# Shaping a nanobody against a DUF3805 domain-containing protein

A glutamate projects from an acidic helix of the target, a DUF3805 domain-containing protein from Gammaproteobacteria, and meets the backbone of a nanobody's CDR3 loop. Beside it lie strands bearing both hydrophobic and charged side chains. Every structure and binding outcome here is computed, and none comes from measurement.

Target sequence: MNILETDHWCLMLPSEWQAENDDDIIRIVDQDEVGEIEITTLHKQSGKVMPAEIQDMAREESPEVPEWKAANAGAFSGVSGRYREDGAAVREWYLGSDSLLLYVTYVCDEDDAGLDDASVDELLGTLVVGDSQKA

Starting nanobody: QVQLQESGGGLVQPGGSLRLSCAASGFDSDTHIMSWVRQAPGEGREWVSSIILSSGTAWYADSVKGRFTIARDNVKNTLYLLMDSLKSDDTAVYYCAKRALIPSYGPFDYWGQGTQVTVSS

In silico complex, binder last:
């Protein structure tokens, strides 16, 4: 288990997953399979991220998801959903805490759907707000 | 057909400012979000900022927070990106888009040729 730390959030990264920073996107790849997590950090201009704003963003940016369910991932909360497109299985989350919104995706080959679900849920369940918030 | 035409790019010094404009035509009034994305040579596309048209709620990438402001003129149907405190890392072609947060495996549509911003150090 390693700590994946960014300026704004942290999570516990199991050793079979590797992370890289690609500009404002954190990419997390499973060494055993081709599945990939991407986490994008969005900053609200001012004020707290409200649940209605999470739902608005999810509807407007991710119309492919037919149904959104309430989701919790460590210190973050919001919505999650899934769909299949072009031979891929996709899971999406919009997760808020304070003024941060995390856009999370997990993508794998459709034939591999569900294989990483428990590992991905456990990994995201370790999300915490970053050290800059501790001062 | 939806047509987006970006303008306002140019060559600026570090610390300088620019205002980008995006004239939008051909898409209906049901567009609920508009965004700026950028692409530097040899790099992938990078989301910059979005605005939810109904609420005016603005969202920013970490790299531009506090320096860039997204705004819309509802009368002219024009999207703006006000860029302050420009850095060499902001050098890129800037595009406006209807959607910008697309999984890396999915399609992403850029309309028009974009507008070049060059920040020389």
């Amino acid at each position: 288990m390693n700590i994946l730390e960014t300026d704004h959030w942290c999570l516990m990264l199991p050793s079979e997953w590797q992370a890289e920073n690609d500009d404002d996107i954190i990419r997390i790849v499973d060494q055993d399979e081709v599945g990939e997590i991407e986490i994008t950090t969005l900053h609200k201009q001012s004020g707290k991220v409200m649940p209605a704003e999470i739902q608005d963003m999810a509807r407007e940016e991710s119309p492919e998801v037919p149904e959104w369910k309430a989701a919790n991932a460590g210190a973050f909360s919001g919505v999650s959903g899934r769909y299949r497109e072009d031979g891929a299985a996709v899971r999406e989350w919009y997760l808020g805490s304070d003024s941060l919104l995390l856009y999370v995706t997990y993508v794998c080959d459709e034939d591999d759907a569900g294989l990483d679900d428990a590992s991905v849920d456990e990994l995201l369940g370790t999300l915490v707000v970053g050290d800059s918030q501790k001062a | 057909q939806v047509q987006l035409q970006e303008s306002g790019g140019g060559l600026v010094q570090p610390g300088g400012s620019l205002r980008l404009s995006c004239a939008a035509s051909g898409f209906d009034s049901d567009t609920h979000i508009m965004s700026w994305v950028r692409q530097a040579p040899g790099e992938g596309r990078e989301w910059v900022s979005s605005i939810i048209l109904s609420s005016g709620t603005a969202w920013y990438a970490d790299s531009v927070k506090g320096r860039f402001t997204i705004a819309r003129d509802n009368v002219k149907n024009t999207l703006y990106l006000l860029m302050d405190s420009l850095k060499s890392d902001d050098t890129a072609v800037y595009y406006c888009a209807k959607r910008a947060l697309i999984p890396s495996y999915g399609p992403f549509d850029y309309w028009g040729q974009g507008t070049q911003v060059t920040v020389s150090s």

Numbering runs sequentially along each chain, without an antibody scheme. Each round changes the parent sequence, meaning the best design so far, and is compared with it.

## Ile33Phe and Leu101Phe

Is the Ile33Phe, Leu101Phe variant predicted to bind more strongly than the parent sequence, or more weakly? Far more weakly.

In CDR1, Ile33 rests against target Met57 and Glu60, and phenylalanine adds Glu61. In CDR3, Phe101 keeps leucine's contacts with target Leu42 and Tyr103 and its backbone hydrogen bond to Glu61, but stops packing against that glutamate. Binder Ser104 also loses its hydrogen bond to target Glu38. The rings may be too bulky, though neither can be blamed alone.

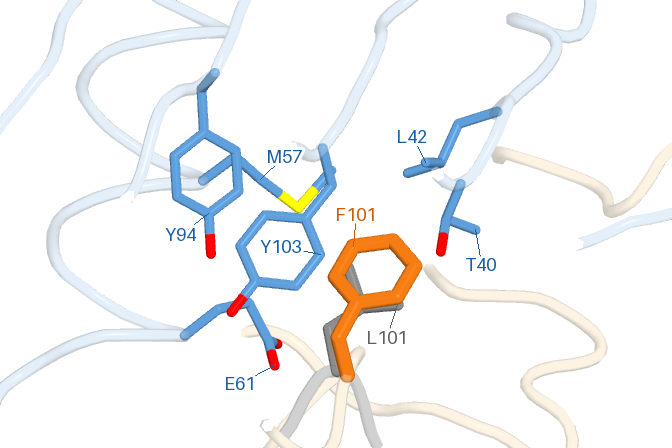
Leu101Phe near target Leu42, Met57, Glu61 and Tyr103, with the old side chain gray, the new one orange and target residues blue. Here and below, any dashes link polar atoms that lie close in one sampled model; the text goes by what most predictions agree on, which may be fewer bonds.

## Ser50Asp

If Ser50Asp goes into the binder, is the modelled complex more or less stable? Much less stable.

Ser50, in CDR2, has no consistent target contact, and the variant has no reliably predicted placement. Repulsion between the aspartate and nearby target Glu61 is a plausible cause.

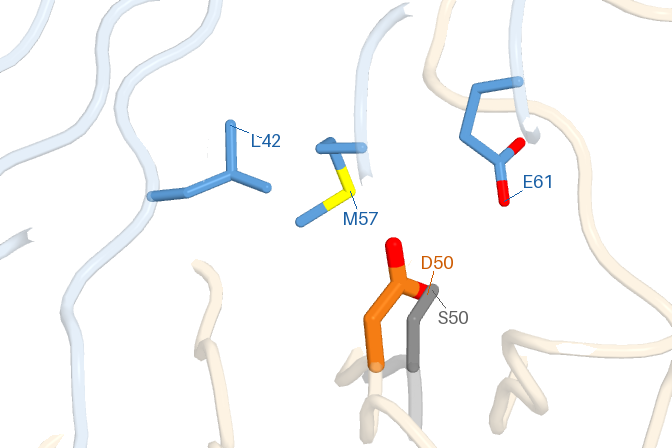
Ser50Asp with target Leu42, Met57 and Glu61.

## Arg99Ile

Does Arg99Ile raise predicted binding? It doesn't; it lowers it sharply.

Arg99, in CDR3, forms a salt bridge with target Glu64, lies against Pro63 and hydrogen-bonds to the Glu61 backbone. Isoleucine only grazes Glu60 and Glu61, suggesting that arginine's reach and charge matter here.

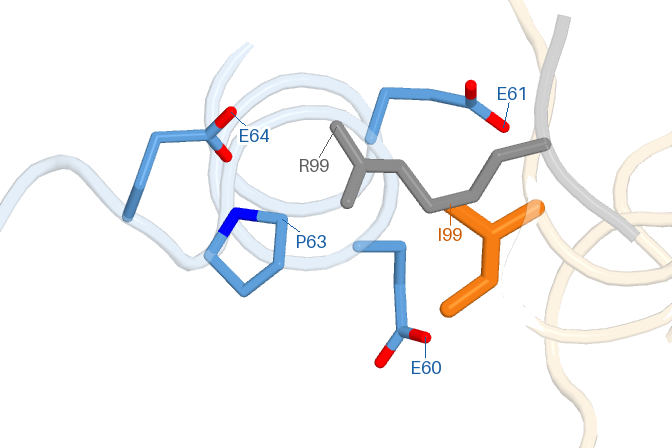
Arg99Ile with target Glu60, Glu61, Pro63 and Glu64.

## Ala58Met and Arg99Asn

Do Ala58Met and Arg99Asn affect how the nanobody binds? They seem to: predicted binding weakens greatly.

Ala58, in CDR2, pairs backbone to backbone with target Gln45. The variant cannot be placed with confidence, so its contacts are unknown. Losing Arg99's salt bridge is a likely contributor, but methionine's share is unresolved.

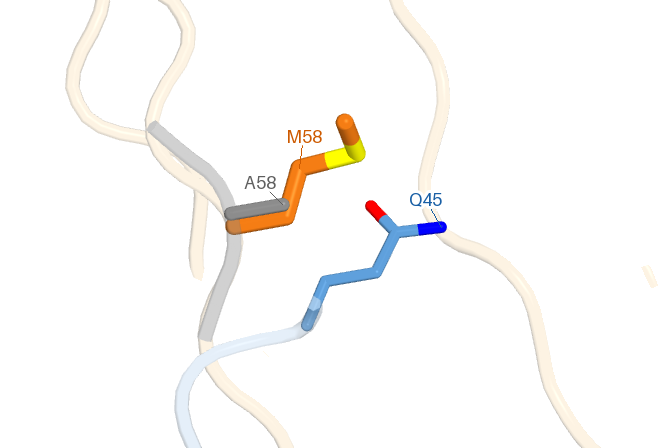
Ala58Met beside target Gln45.

## Ala58Thr

True or false: Ala58Thr costs the binder some predicted binding? False; it stays about the same.

Threonine preserves the backbone pairing with target Gln45 and trades alanine's packing for another hydrogen bond to it. The trade brings no evident advantage, so Ala58 stays.

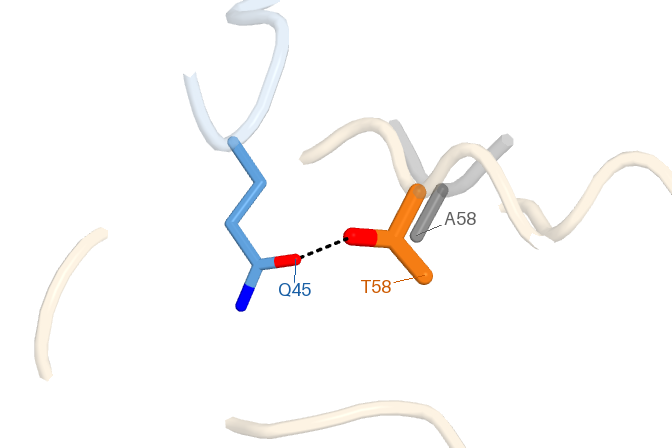
Ala58Thr beside target Gln45.

## Ile33Val and Ser35Arg

Which better describes the Ile33Val, Ser35Arg variant: a stronger predicted binder or a weaker one? A much weaker one.

Val33 contacts target Glu61 in place of Met57. Also in CDR1, Ser35 only brushes Glu61, whereas arginine forms a salt bridge with it. Binder Ser50 and Ile52 gain contacts too, but Arg99, Ala100 and Leu101 all lose their hydrogen bonds to Glu61. The new interactions apparently cannot replace that CDR3 network.

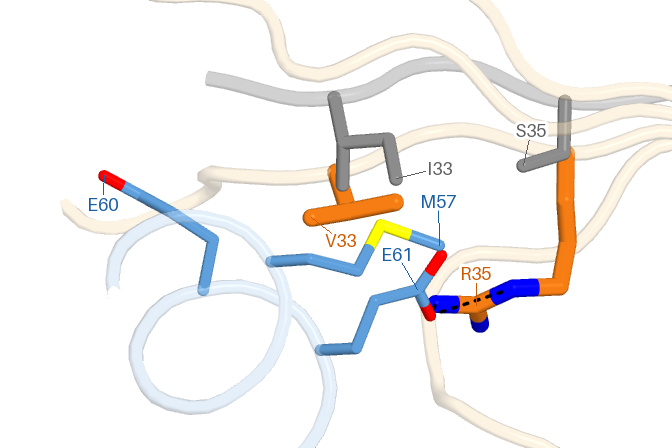
Ile33Val and Ser35Arg with target Met57, Glu60 and Glu61.

## Leu101Trp

With Leu101Trp in the binder, is the computed complex more or less stable? Far less stable.

Tryptophan keeps leucine's packing partners and adds target Met57, yet the hydrogen bonds from its own backbone and from binder Arg99 to target Glu61 disappear. The large ring probably pushes the loop out of position.

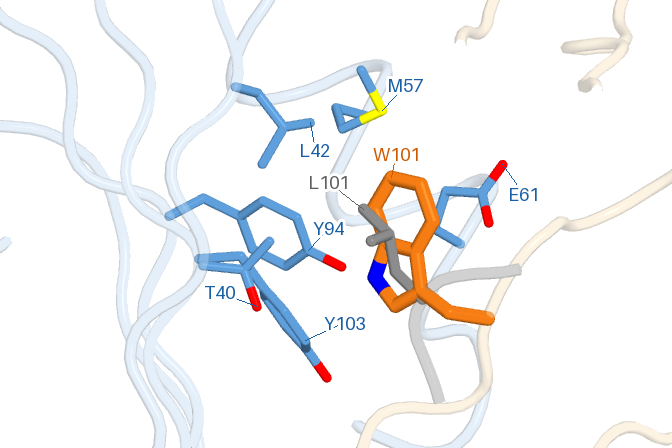
Leu101Trp with target Leu42, Met57, Glu61 and Tyr103.

## Ser35Ile

Does Ser35Ile raise predicted binding? No, it lowers it steeply.

Serine sits just within reach of target Glu61, and with isoleucine no dependable arrangement emerges. Together with the arginine variant, this suggests that position 35 has little spare room.

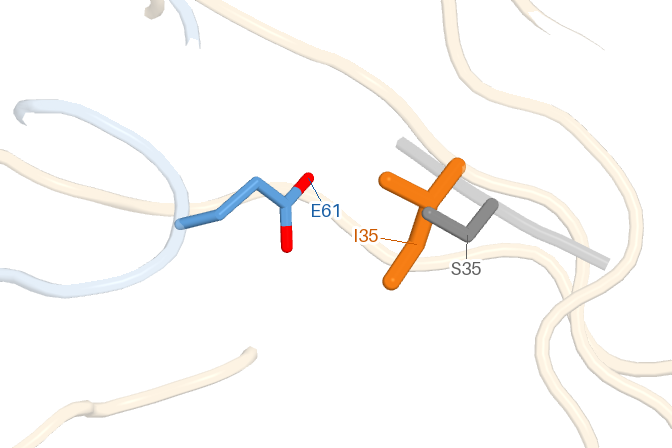
Ser35Ile beside target Glu61.

## Thr57Lys

Does Thr57Lys affect binding to the target? It seems to: modelled binding weakens severely.

Thr57, in CDR2, leans on target Lys44. A second lysine might be repelled there, although the variant's placement is too uncertain to confirm this.

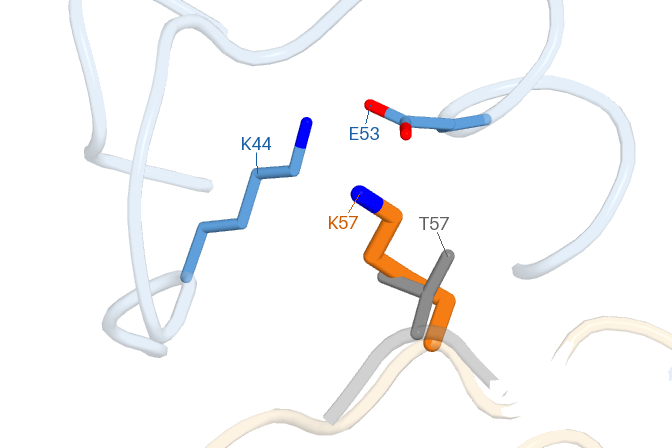
Thr57Lys, overlaid on the parent's pose, with target Lys44 and Glu53.

## Trp59Val

True or false: Trp59Val is expected to cost binding? True, and the predicted loss is large.

Trp59, in CDR2, spreads across the target's Leu42, Lys44, Val49, Met57 and Leu101. Valine is presumably too small to cover this largely hydrophobic patch, and no convincing complex results.

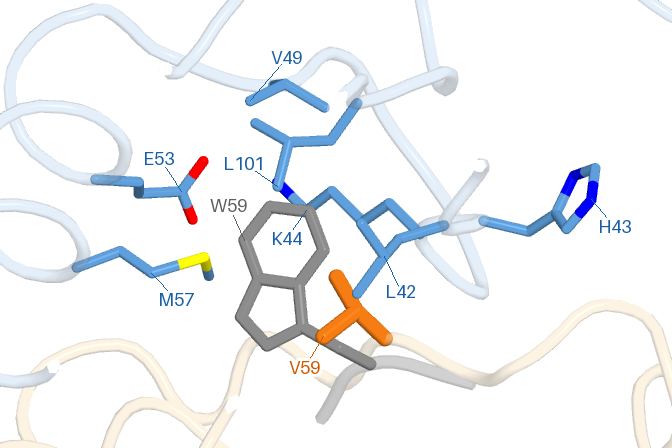
Trp59Val with target Leu42, Lys44, Val49, Met57 and Leu101.

## Ile102Arg

Is the Ile102Arg variant a stronger predicted binder than the parent sequence, or a weaker one? A stronger one.

Ile102, in CDR3, has no regular partner, while arginine makes salt bridges with target Glu64 and Glu85. A long, positive side chain appears to suit these acids. Arg102 joins the parent sequence.

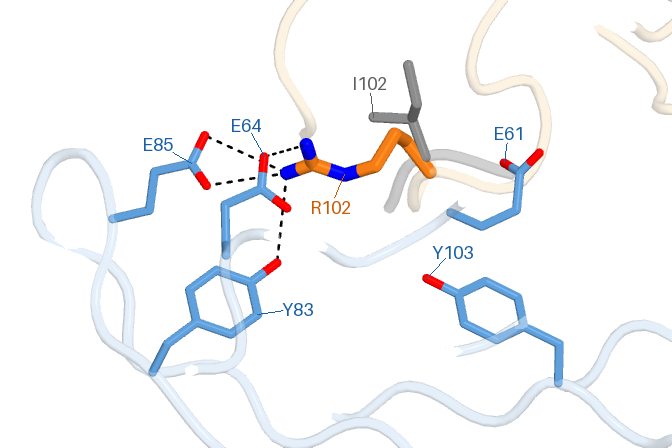
Ile102Arg with target Glu64, Tyr83 and Glu85.

## Ala58Thr and Arg99Val

If Ala58Thr and Arg99Val go in together, is the modelled complex more or less stable? Less stable.

Thr58 again hydrogen-bonds to target Gln45. Val99 gives up arginine's contacts with target Pro63 and Glu64, while binder Arg102 swaps target Glu85 for Glu92. Since Ala58Thr alone is neutral in the earlier parent, valine is the likelier cause.

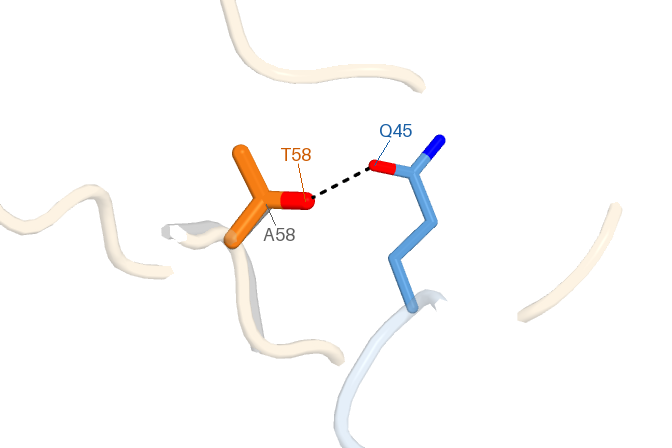
Ala58Thr next to target Gln45.

## Ile52Asn

Does Ile52Asn raise predicted binding? It does.

Ile52, in CDR2, makes no lasting contact, and asparagine only skims target Asp56, which explains little. The benefit may be indirect: binder Thr57 gains a hydrogen bond to target Glu53 and binder Leu101 reaches target Met57, although binder Pro103 leaves target Thr105. Asn52 is carried forward.

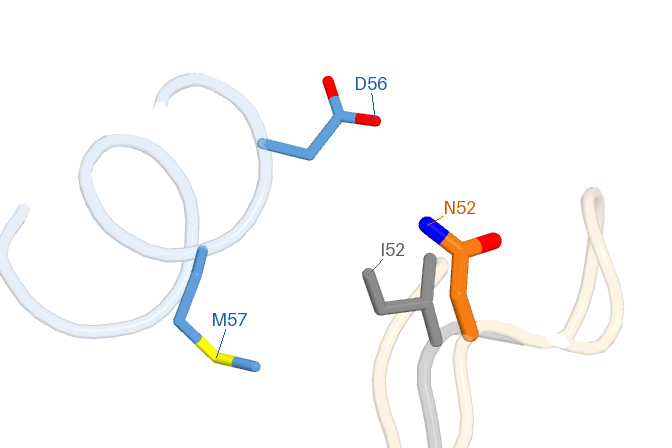
Ile52Asn with target Asp56 and Met57.

## Ser54Asp

Does Ser54Asp affect computed binding? It doesn't appear to.

Neither side chain at this CDR2 position steadily engages the target, which may be why the charge is tolerated. Binder Trp47 gains contact with target Thr40, while binder Leu101 loses target Leu42. Ser54 stays.

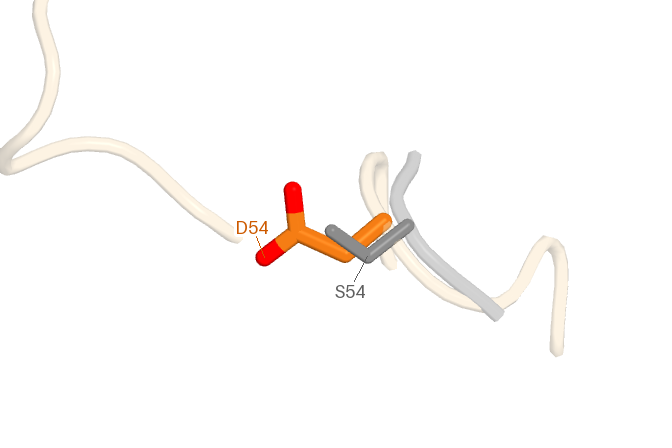
Ser54Asp, with no target residue close enough to draw.

## Thr31Tyr and Leu101Arg

True or false: Thr31Tyr with Leu101Arg sacrifices predicted binding? True, a great deal of it.

Thr31, in CDR1, hardly meets target Glu60, whereas binder Leu101 nestles among target Leu42, Met57, Glu61 and Tyr103. The variant has no trustworthy placement. Burying a charge at 101 could be responsible, but tyrosine's effect is not separated.

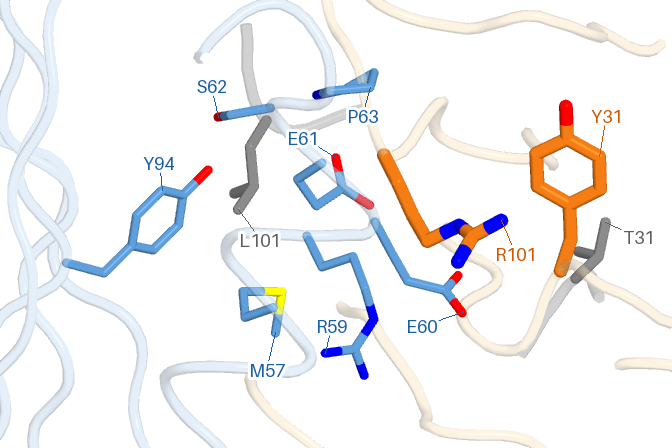
Leu101Arg and Thr31Tyr, overlaid on the parent's pose, with target Met57, Glu60, Glu61 and Tyr94.

## His32Leu and Gly106Phe

Which better describes the His32Leu, Gly106Phe variant: a stronger predicted binder or a weaker one? A stronger one.

In CDR1, Leu32 loses histidine's side-chain hydrogen bond to target Glu60, keeps the backbone bond and packing, and adds Asp56. In CDR3, Phe106 lies against target Glu85 and Val90, where glycine has no steady contact. Among other shifts, binder Asn52 gains a hydrogen bond to target Asp56. Broader packing may explain the gain, but neither change can take sole credit. Both are kept.

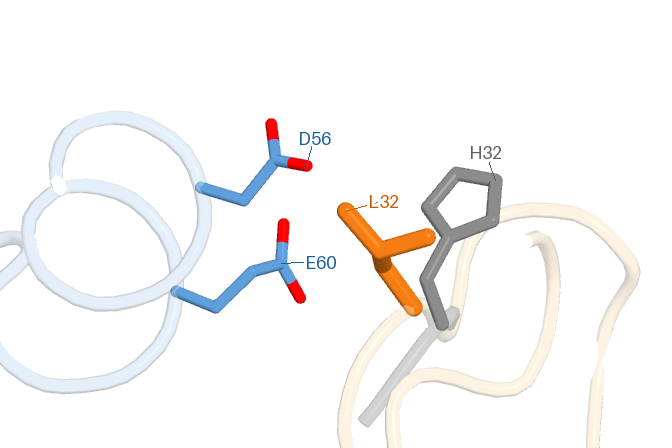
His32Leu with target Asp56 and Glu60.

## What this target wants

The best design carries His32Leu, Ile52Asn, Ile102Arg and Gly106Phe. It ranks far above the start, and its interface is predicted with confidence.

Final sequence: QVQLQESGGGLVQPGGSLRLSCAASGFDSDTLIMSWVRQAPGEGREWVSSINLSSGTAWYADSVKGRFTIARDNVKNTLYLLMDSLKSDDTAVYYCAKRALRPSYFPFDYWGQGTQVTVSS

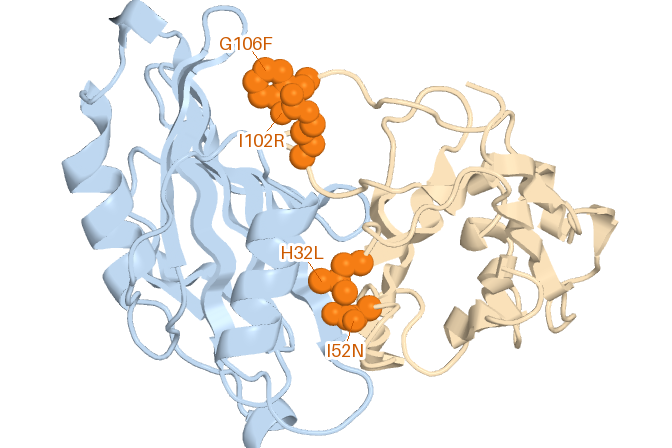
The final complex, with the target pale blue, the binder pale orange and side chains that differ from the start as orange spheres.

The predictions favor a CDR3 that holds target Glu61 through hydrogen bonds from binder positions 99 to 101. They favor arginines at 99 and 102 facing target Glu64, the latter also reaching Glu85, and a moderately sized hydrophobic leucine at 101. In CDR2, they favor broad Trp59 over the patch around target Leu42 and Met57, polar Asn52 near target Asp56, and alanine or threonine at 58 pairing with target Gln45. Binder Leu32 and Phe106 are supported as a pair.

The predictions argue against aromatic or charged replacements at binder position 101, shorter neutral ones at 99, valine at 59, larger side chains at 35, aspartate at 50 and lysine at 57. Even on this acidic surface, added positive charge is favored only where it fits and leaves CDR3's hold on Glu61 in place.